# A minibinder against an IS200-like transposase domain protein

The starting design is a 67-residue minibinder that lays its first helix and first strand against a transposase IS200-like domain-containing protein from Bacillota. All structures and outcomes here are computed, and none has been checked by experiment.

Target: MARQKRLKSESGYYHIMMRGNERRDIFLDDQDKIRFIETISEKKQEDRFYLHAFCLMDNHIHLMVSEGTEDIATVIKRIAVSYVYYFNKKYKRVGHLFQDRYRSEVVEDDRYVLALARYIHNNPVKAGLTKTAGEYRWSSYICYIDEKQYLNKILDKQIILAMFSEDKEKAKKLYKEFMNKENDDQFIDLQEEKQIMDEEEAKLLFKQLSAGQGENKEIIREFKQKTNLSLRQIAAIAGISKDKVNKFLKDD

Starting binder: VRWPRFNLLVNRGDSPSTIRDLLRLAVKIDNGDDDDVVFDDDDVEVEEQEVDSELVVILIVDARLRR

Backbone model:
């Protein structure tokens, strides 16, 4: 089957996700994240593209971008090549750092743009790295609430803030409130953001869930929801067949 | 002569090399060039700021650029 062509955005906005091969870390220290931000700044010159939000996680990157004078595929390639050269030289590696194709998602309406910005900025909180979005140094969130941050010079935040208010201080307050709303934002790789529980923690949780009730369907569904374990792993811990686990998760 | 001021998001445990790398990045973003950055303890001003209801340590540095 031929590779799928990437969709072109009519709004001009894209959600870009770049992930390390085998989900390996692409940033090993703070200098690596600093270097990636420097690379973005260099490649952004001459209005080649616009950067609306970003988050640098240890093993992947989220960007919200729009096209300037260059197409997004060219921009992402230039960023990736420059950073990979640095990383491989520093850590004495050869070969690919990122998965062969970055993943992209077109962003076509204003409500979706707002939800995406919230998703990107909440990534560290959902991953358990910080209690609040503002504590994470490697995302653009702090720039949305503080005009004095140095990274504001490379951010194009006006479109998102203007959706809340033409008054900058009111827009910041409303965006902060929007960030804190309970939401089911779903974007590419959302499932990969779920916490992975080790086997011993999973066994303990199953004991706790099963001690309260004899109903296997609801226990298995809650266990799957909380642990993100495979059907094989659930079956082994629960002491039932994989086919029975599958029936419990699919039939209701 | 007024020196540039940079708001850097720093943690108390950050190494001196991390702080220097952040400052070089800020200078490069501001000027398009990363001339040698020189500072000493007298050039560093630390200001705590509240961000998103959390206390955040912001290092404000009056950096002297050396050419």
């Amino acid at each position: 089957m031929a590779r799928q062509k990437r969709l072109k955005s009519e709004s001009g906005y894209y959600h870009i996700m770049m992930r390390g091969n085998e989900r390996r870390d692409i940033f090993l220290d703070d200098q690596d994240k600093i270097r990636f931000i420097e690379t973005i700044s260099e490649k952004k010159q001459e209005d080649r593209f616009y950067l609306h939000a970003f988050c640098l996680m240890d093993n992947h990157i989220h960007l919200m971008v729009s096209e300037g004078t260059e197409d997004i595929a060219t921009v992402i390639k230039r960023i990736a090549v420059s950073y990979v050269y640095y990383f491989n030289k520093k850590y004495k590696r050869v070969g690919h750092l990122f998965q062969d194709r970055y993943r992209s998602e077109v962003v076509e309406d204003d409500r979706y743009v707002l939800a995406l910005a919230r998703y990107i900025h909440n990534n560290p909180v959902k991953a358990g790295l910080t209690k609040t979005a503002g504590e994470y140094r490697w995302s653009s969130y702090i720039c949305y609430i503080d005009e004095k941050q140095y990274l504001n010079k490379i951010l194009d935040k006006q479109i998102i803030l203007a959706m809340f208010s033409e008054d900058k201080e009111k827009a910041k307050k409303l965006y902060k409130e929007f960030m804190n709303k309970e939401n089911d934002d779903q974007f590419i790789d959302l499932q990969e953001e779920k916490q992975i529980m080790d086997e011993e923690e999973a066994k303990l949780l199953f004991k706790q869930l099963s001690a309260g009730q004899g109903e296997n369907k609801e226990i298995i569904r809650e266990f799957k929801q909380k642990t993100n374990l495979s059907l094989r792993q659930i079956a082994a811990i629960a002491g039932i067949s994989k086919d029975k686990v599958n029936k419990f998760l699919k039939d209701d | 002569v007024r020196w540039p001021r940079f708001n850097l998001l720093v943690n108390r445990g950050d190494s001196p090399s991390t702080i220097r790398d952040l400052l070089r990045l800020a200078v490069k973003i501001d000027n398009g060039d990363d001339d040698d950055v020189v500072f000493d303890d007298d050039d560093v001003e630390v200001e705590e700021q509240e961000v998103d209801s959390e206390l955040v340590v912001i290092l404000i540095v009056d950096a002297r650029l050396r050419r």

The binder's helix sets L22, L25, A26 and I29 on a hydrophobic target patch that includes I34, I37, W138, Y150 and I154. Its strand runs past target R137 and K148 to Y150. Around the rim, salt bridges join binder D14 to target R137, binder K28 to target E38 and E42, and binder D30 to target K153. Every swap below is in the binder.

1. The first design is N11E/L22Y/Q49N. L22 nestles against target I34, R137 and W138, N11 grazes R137, and loop residue Q49 has no regular partner. The result is a large predicted loss, with no reliable placement of the binder. Tyrosine may be too bulky and polar for the leucine's niche, though the swaps cannot be separated.

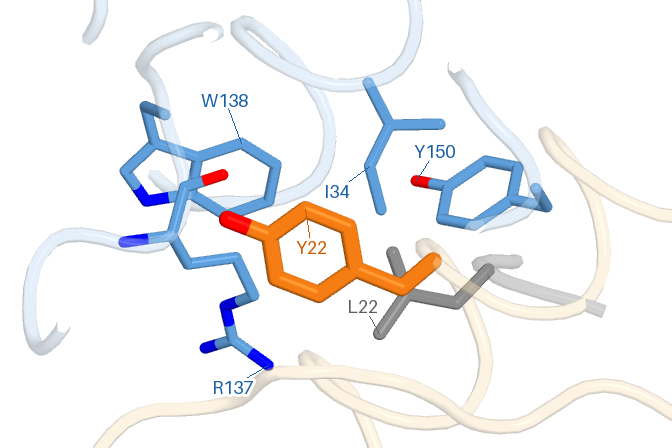
L22Y overlaid on the earlier pose, with the old side chain gray, the new one orange, and target I34, R137, W138 and Y150 blue. Throughout, dashed lines are the polar contacts of just the one model drawn; some don't hold up in repeat predictions, and the text doesn't count them.

2. N11A/L22Y/D30S changes the same N11 and L22, plus the aspartate paired with target K153. A predicted loss against the start follows, and the pose is again uncertain. The shared tyrosine becomes more suspect, although removing a salt bridge could also contribute.

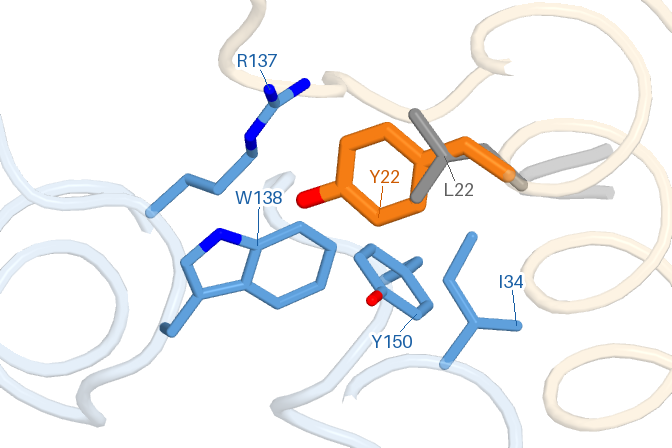
L22Y beside target I34, R137, W138 and Y150.

3. T18W/D21F/K28Y puts aromatics along the helix, where T18 touches target D30, D21 brushes target Q31 and I34, and K28 pairs with target E38 and E42. The predicted loss is large. No dependable pose emerges; plausibly, these rings suit the polar rim poorly, and tyrosine cannot replace lysine's charge.

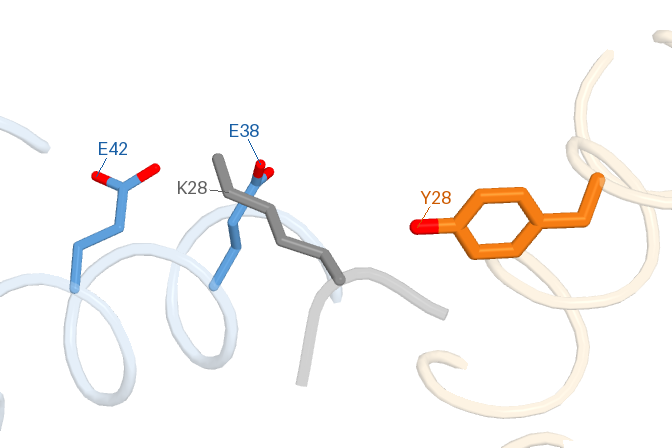
K28Y overlaid on the earlier pose, near target E38 and E42.

4. S17E/E45I/Q49K alters the helix, second strand and a loop, at positions with no lasting target contact. It brings a predicted gain and becomes the running best, so all three swaps carry forward. K49 forms a salt bridge with target D146, and binder V56 now meets target E135. The new charge pair is the likeliest reason, though E17 and I45, still off the interface, could act through the fold.

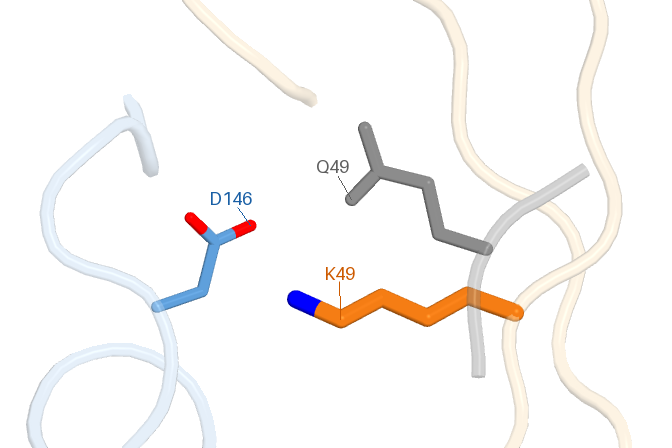
Q49K with target D146.

5. In F6W/D21E/E54K, the outgoing F6 leans on target Y150, D21 skims target Q31 and I34, and E54 lies against target T132 and the like-charged E135. This comes out as a predicted loss. W6 keeps the ring contact and E21 reaches Q31, but K54 disengages and binder D30 loses its bridge to target K153. Reversing the charge apparently buys little when the lysine finds no partner.

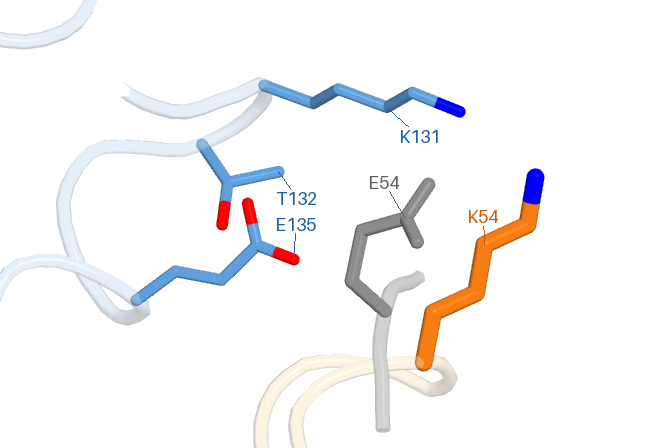
E54K near target K131, T132 and E135.

6. Next comes L9Y/L25Y/E54H. Besides E54, it replaces L9, which rests on target R137 and I142, and L25, seated among target I34, I37, E38 and Y150. There is a large predicted loss, and the binder cannot be placed with confidence. Crowding a hydroxyl-bearing ring into the middle of the hydrophobic patch is one likely cost.

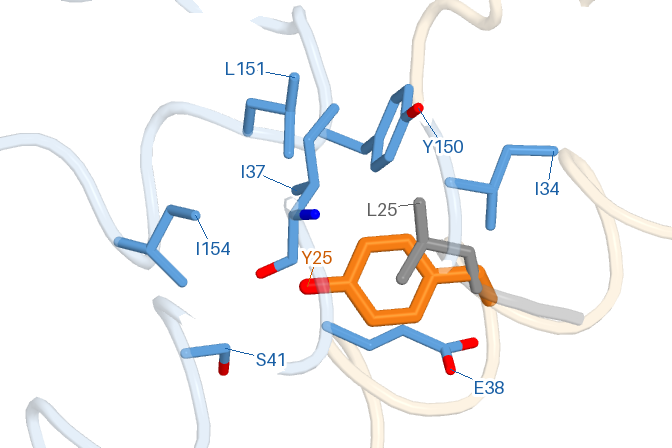
L25Y among target I34, I37, E38 and Y150.

7. F6Y/A26S/E54F changes two residues touching target Y150, along with the glutamate beside target T132 and E135. It too gives a large predicted loss. Without a trustworthy pose the cause is unclear, but added hydroxyls around Y150 may spoil its nonpolar packing.

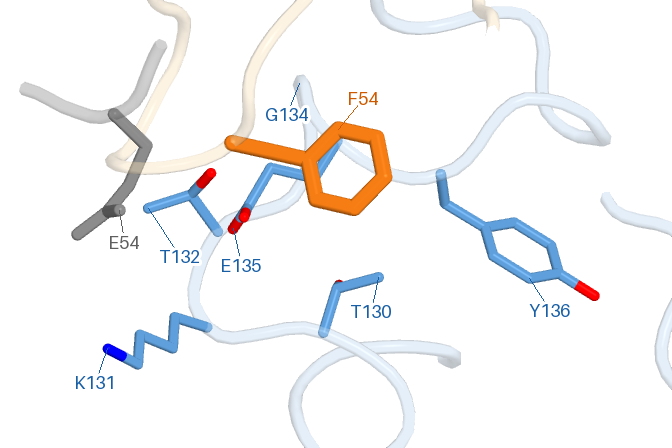
E54F overlaid on the earlier pose, near target T132, G134 and E135.

8. V10I/D21N/D52E is chemically conservative. V10 grazes target R137, D21 lies lightly against target Q31 and I34, and D52 touches target T132 and hydrogen-bonds to Y141. The outcome is a predicted loss. I10 stays marginal and N21 gains a hydrogen bond to Q31, while E52 shifts to target I145. Losing the Y141 bond, together with binder D30's bridge to target K153, may outweigh the additions.

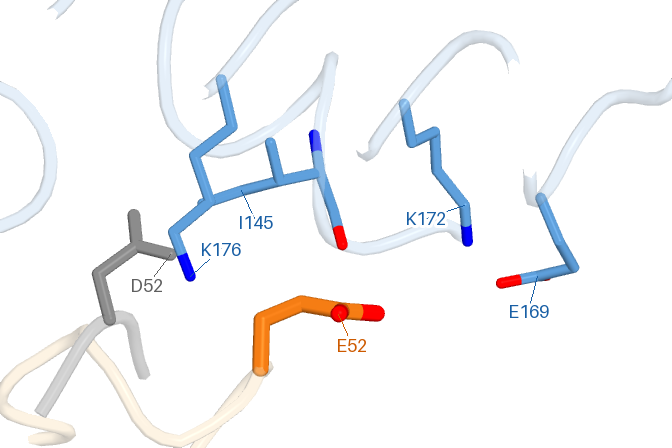
D52E near target I145, K172 and K176, with the earlier binder overlaid on the new pose.

9. D21Y/L25M/K28R replaces the peripheral aspartate, the leucine between target I34, I37 and Y150, and the lysine bridging target E38 and E42. A large predicted loss results, with the docking unresolved. Methionine keeps the hydrophobicity and arginine the charge, so shape may matter at these sites, unless Y21 is responsible.

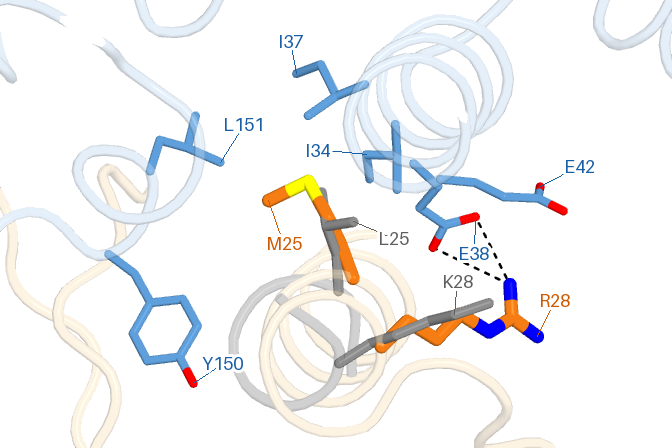
L25M and K28R with target I34, I37, E38, E42 and Y150.

10. L9D/D21Y/I29E combines that tyrosine with acids in place of L9, on target R137 and I142, and I29, on target Y150, K153 and I154. Again the predicted loss is large and the pose uncertain. Although each site has a basic target neighbour, both probably depend on nonpolar contact that a carboxylate cannot supply.

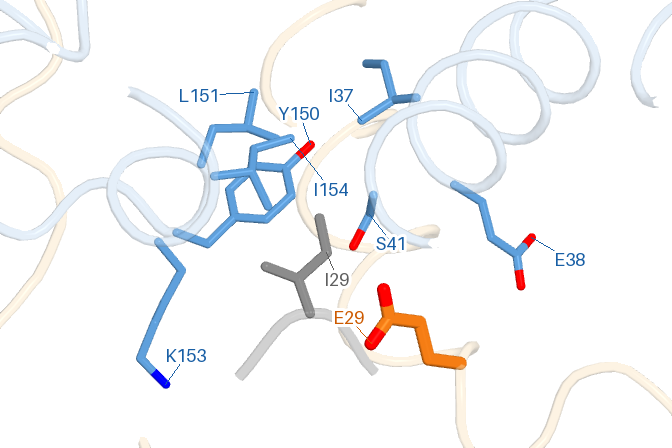
I29E overlaid on the earlier pose, near target Y150, K153 and I154.

11. With D21R/L22F/K28R, the swaps fall beside target Q31, against target I34, R137 and W138, and opposite target E38 and E42, respectively. The design suffers a large predicted loss and finds no convincing placement. Phenylalanine lacks tyrosine's hydroxyl, which hints that bulk is the trouble at binder position 22, but either arginine could share the blame.

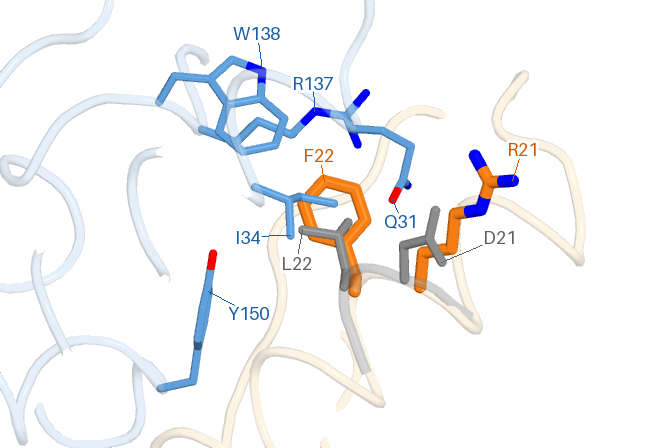
L22F and D21R with target Q31, I34, R137 and W138.

12. N7S/L8T/L9E rewrites the first strand. N7 hydrogen-bonds to target D146 and pairs its backbone with target K148 and Y150, while L8 touches Y150 and L9 covers target R137 and I142. This produces a large predicted loss, leaving no pose worth interpreting. The more polar set likely removes packing that holds the strand in register.

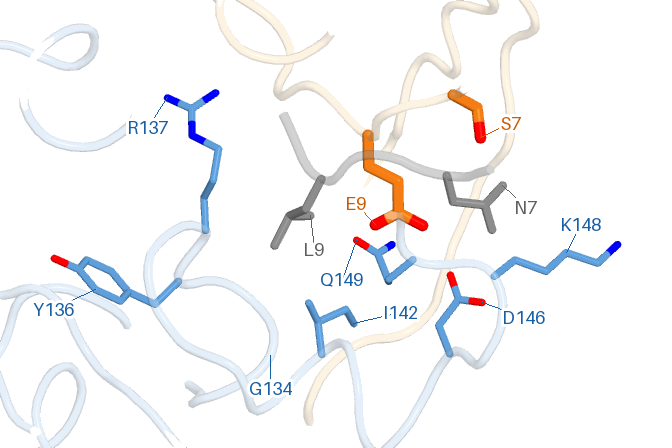
L9E and N7S overlaid on the earlier pose, near target R137, I142, D146 and K148.

13. L8F/T18V/A26F enlarges two residues on target Y150 and removes the hydroxyl beside target D30. The net effect is a predicted loss. V18 keeps its contact, and F26 engages target Y150 and L151, but F8 only brushes target Q149, and binder N7 loses its hydrogen bonds to target D146 and K148. The extra helix contact seems to come at the strand's expense.

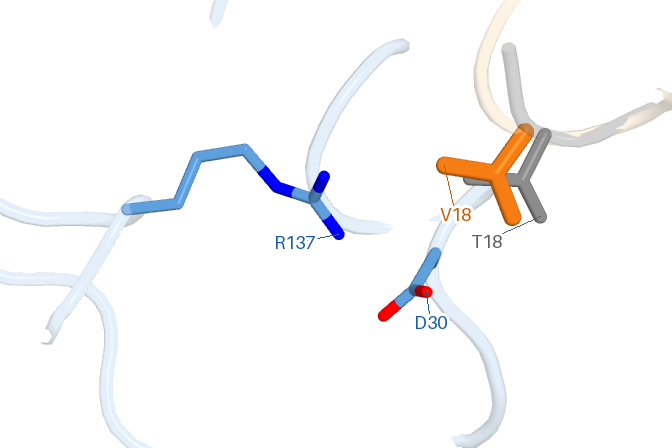
T18V with target D30 and R137.

14. T18V/R24Q/K28A repeats the valine beside target D30, neutralizes the unpartnered R24, and truncates the lysine between target E38 and E42. It shows a large predicted loss, with no settled binding mode. Since V18 kept its contact in design 13, removing positive charge near this acidic surface is the likelier cause.

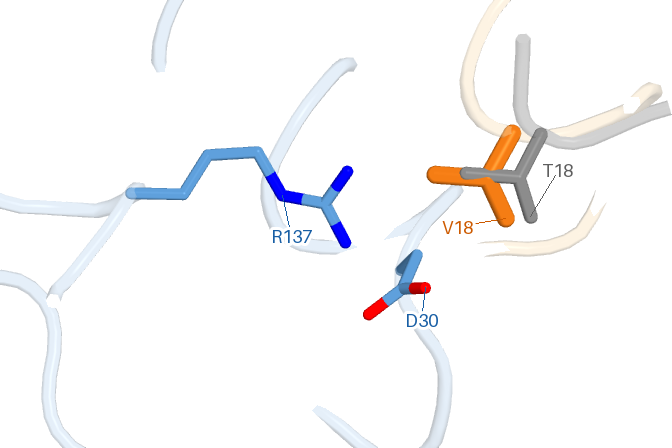
T18V overlaid on the earlier pose, near target D30 and R137.

15. D33G/L55D/A63V changes two loop residues and one in the third strand, none in regular contact with the target. The predicted gain is large, and these swaps join the running best. G33 skims target Q45, D55 sits near the like-charged target E135, and V63 stays off the interface. Binder S53 now hydrogen-bonds to E135, L9 also reaches it, and N7 settles against target D146, while some contacts lapse, including L22's with target R137. The contacts do not readily explain so large a change. Glycine may relax the loop or ease repulsion from the target's acids, but no swap is isolated.

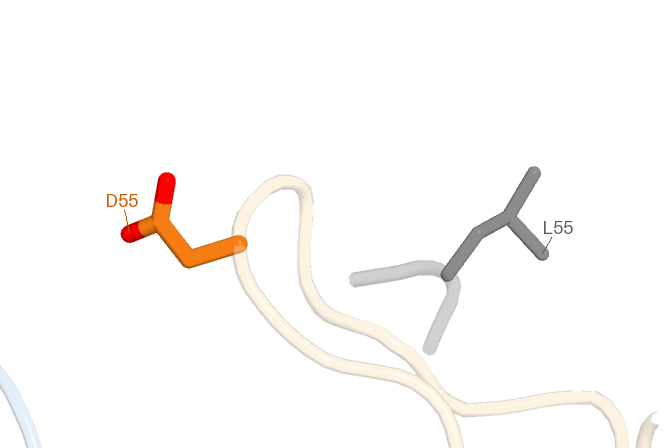
L55D, with the earlier binder overlaid on the new pose and no target residue near enough to draw.

16. F6H/D21E/I29R replaces the ring on target Y150, the aspartate near target Q31, and the isoleucine among target S41, Y150, K153 and I154. A large predicted loss follows, and the placement becomes unreliable. E21 allowed a defined pose in design 5, so suspicion falls on H6 and especially R29, which would bring positive charge onto hydrophobic surface beside K153.

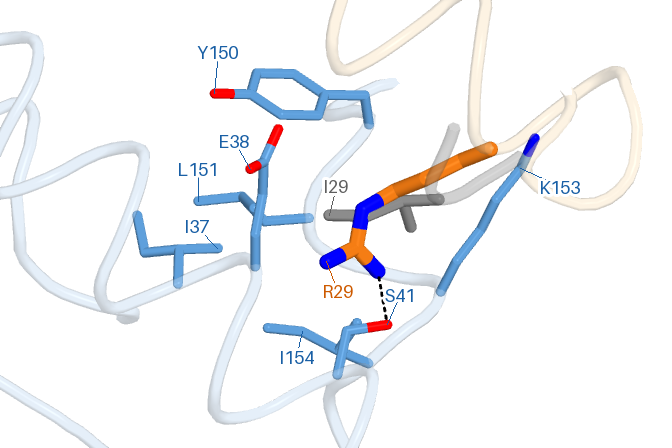
I29R among target S41, Y150, K153 and I154.

17. L25F/A26G/K28N alters the leucine on the central patch, the alanine against target Y150, and the lysine paired with target E38 and E42. It amounts to a large predicted loss. F25 keeps leucine's partners and adds target L151, but G26 scarcely reaches Y150, N28 loses the salt bridges, and binder L9 leaves target I142. The ring apparently can fit, so the missing charge and a helix-loosening glycine are more plausible costs.

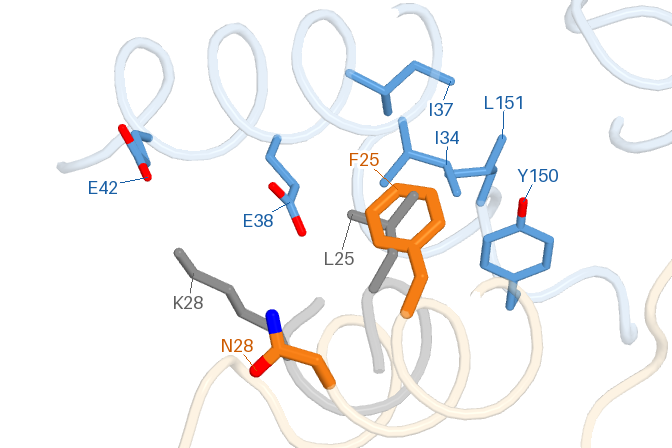
L25F and K28N with target I34, I37, E38, E42, Y150 and L151.

The best overall is design 15, which carries S17E/D33G/E45I/Q49K/L55D/A63V. It has a confidently modelled interface and is a large predicted gain over the start.

Final binder: VRWPRFNLLVNRGDSPETIRDLLRLAVKIDNGGDDDVVFDDDDVIVEEKEVDSEDVVILIVDVRLRR

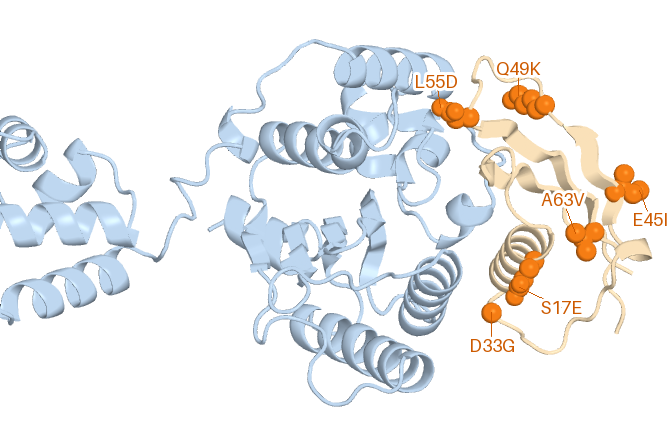
The final complex, with the target pale blue, the binder pale orange, and side chains that differ from the start as orange spheres.

The predictions favor a compact aliphatic face on the binder's helix: L22 on target I34 and W138, L25 among target I34, I37 and Y150, a small A26 against Y150, and I29 reaching target I154. They also favor an intact first strand, with N7 hydrogen-bonded along target D146 to Y150, F6 and L8 against Y150, and a hydrophobic L9 over target R137 and I142. At the rim, the preferred design pairs binder K28 with target E38 and E42, binder D14 with target R137, and binder D30 with target K153, while binder S53 hydrogen-bonds to target E135.

Because the swaps come in groups, single-position lessons remain inferences. Still, the predictions argue against aromatics at binder position 22, charges at 9 or 29, and replacing K28. They favor keeping the central contacts and varying the loops and scaffold around them, since both predicted gains come from positions that had no lasting contact with the target.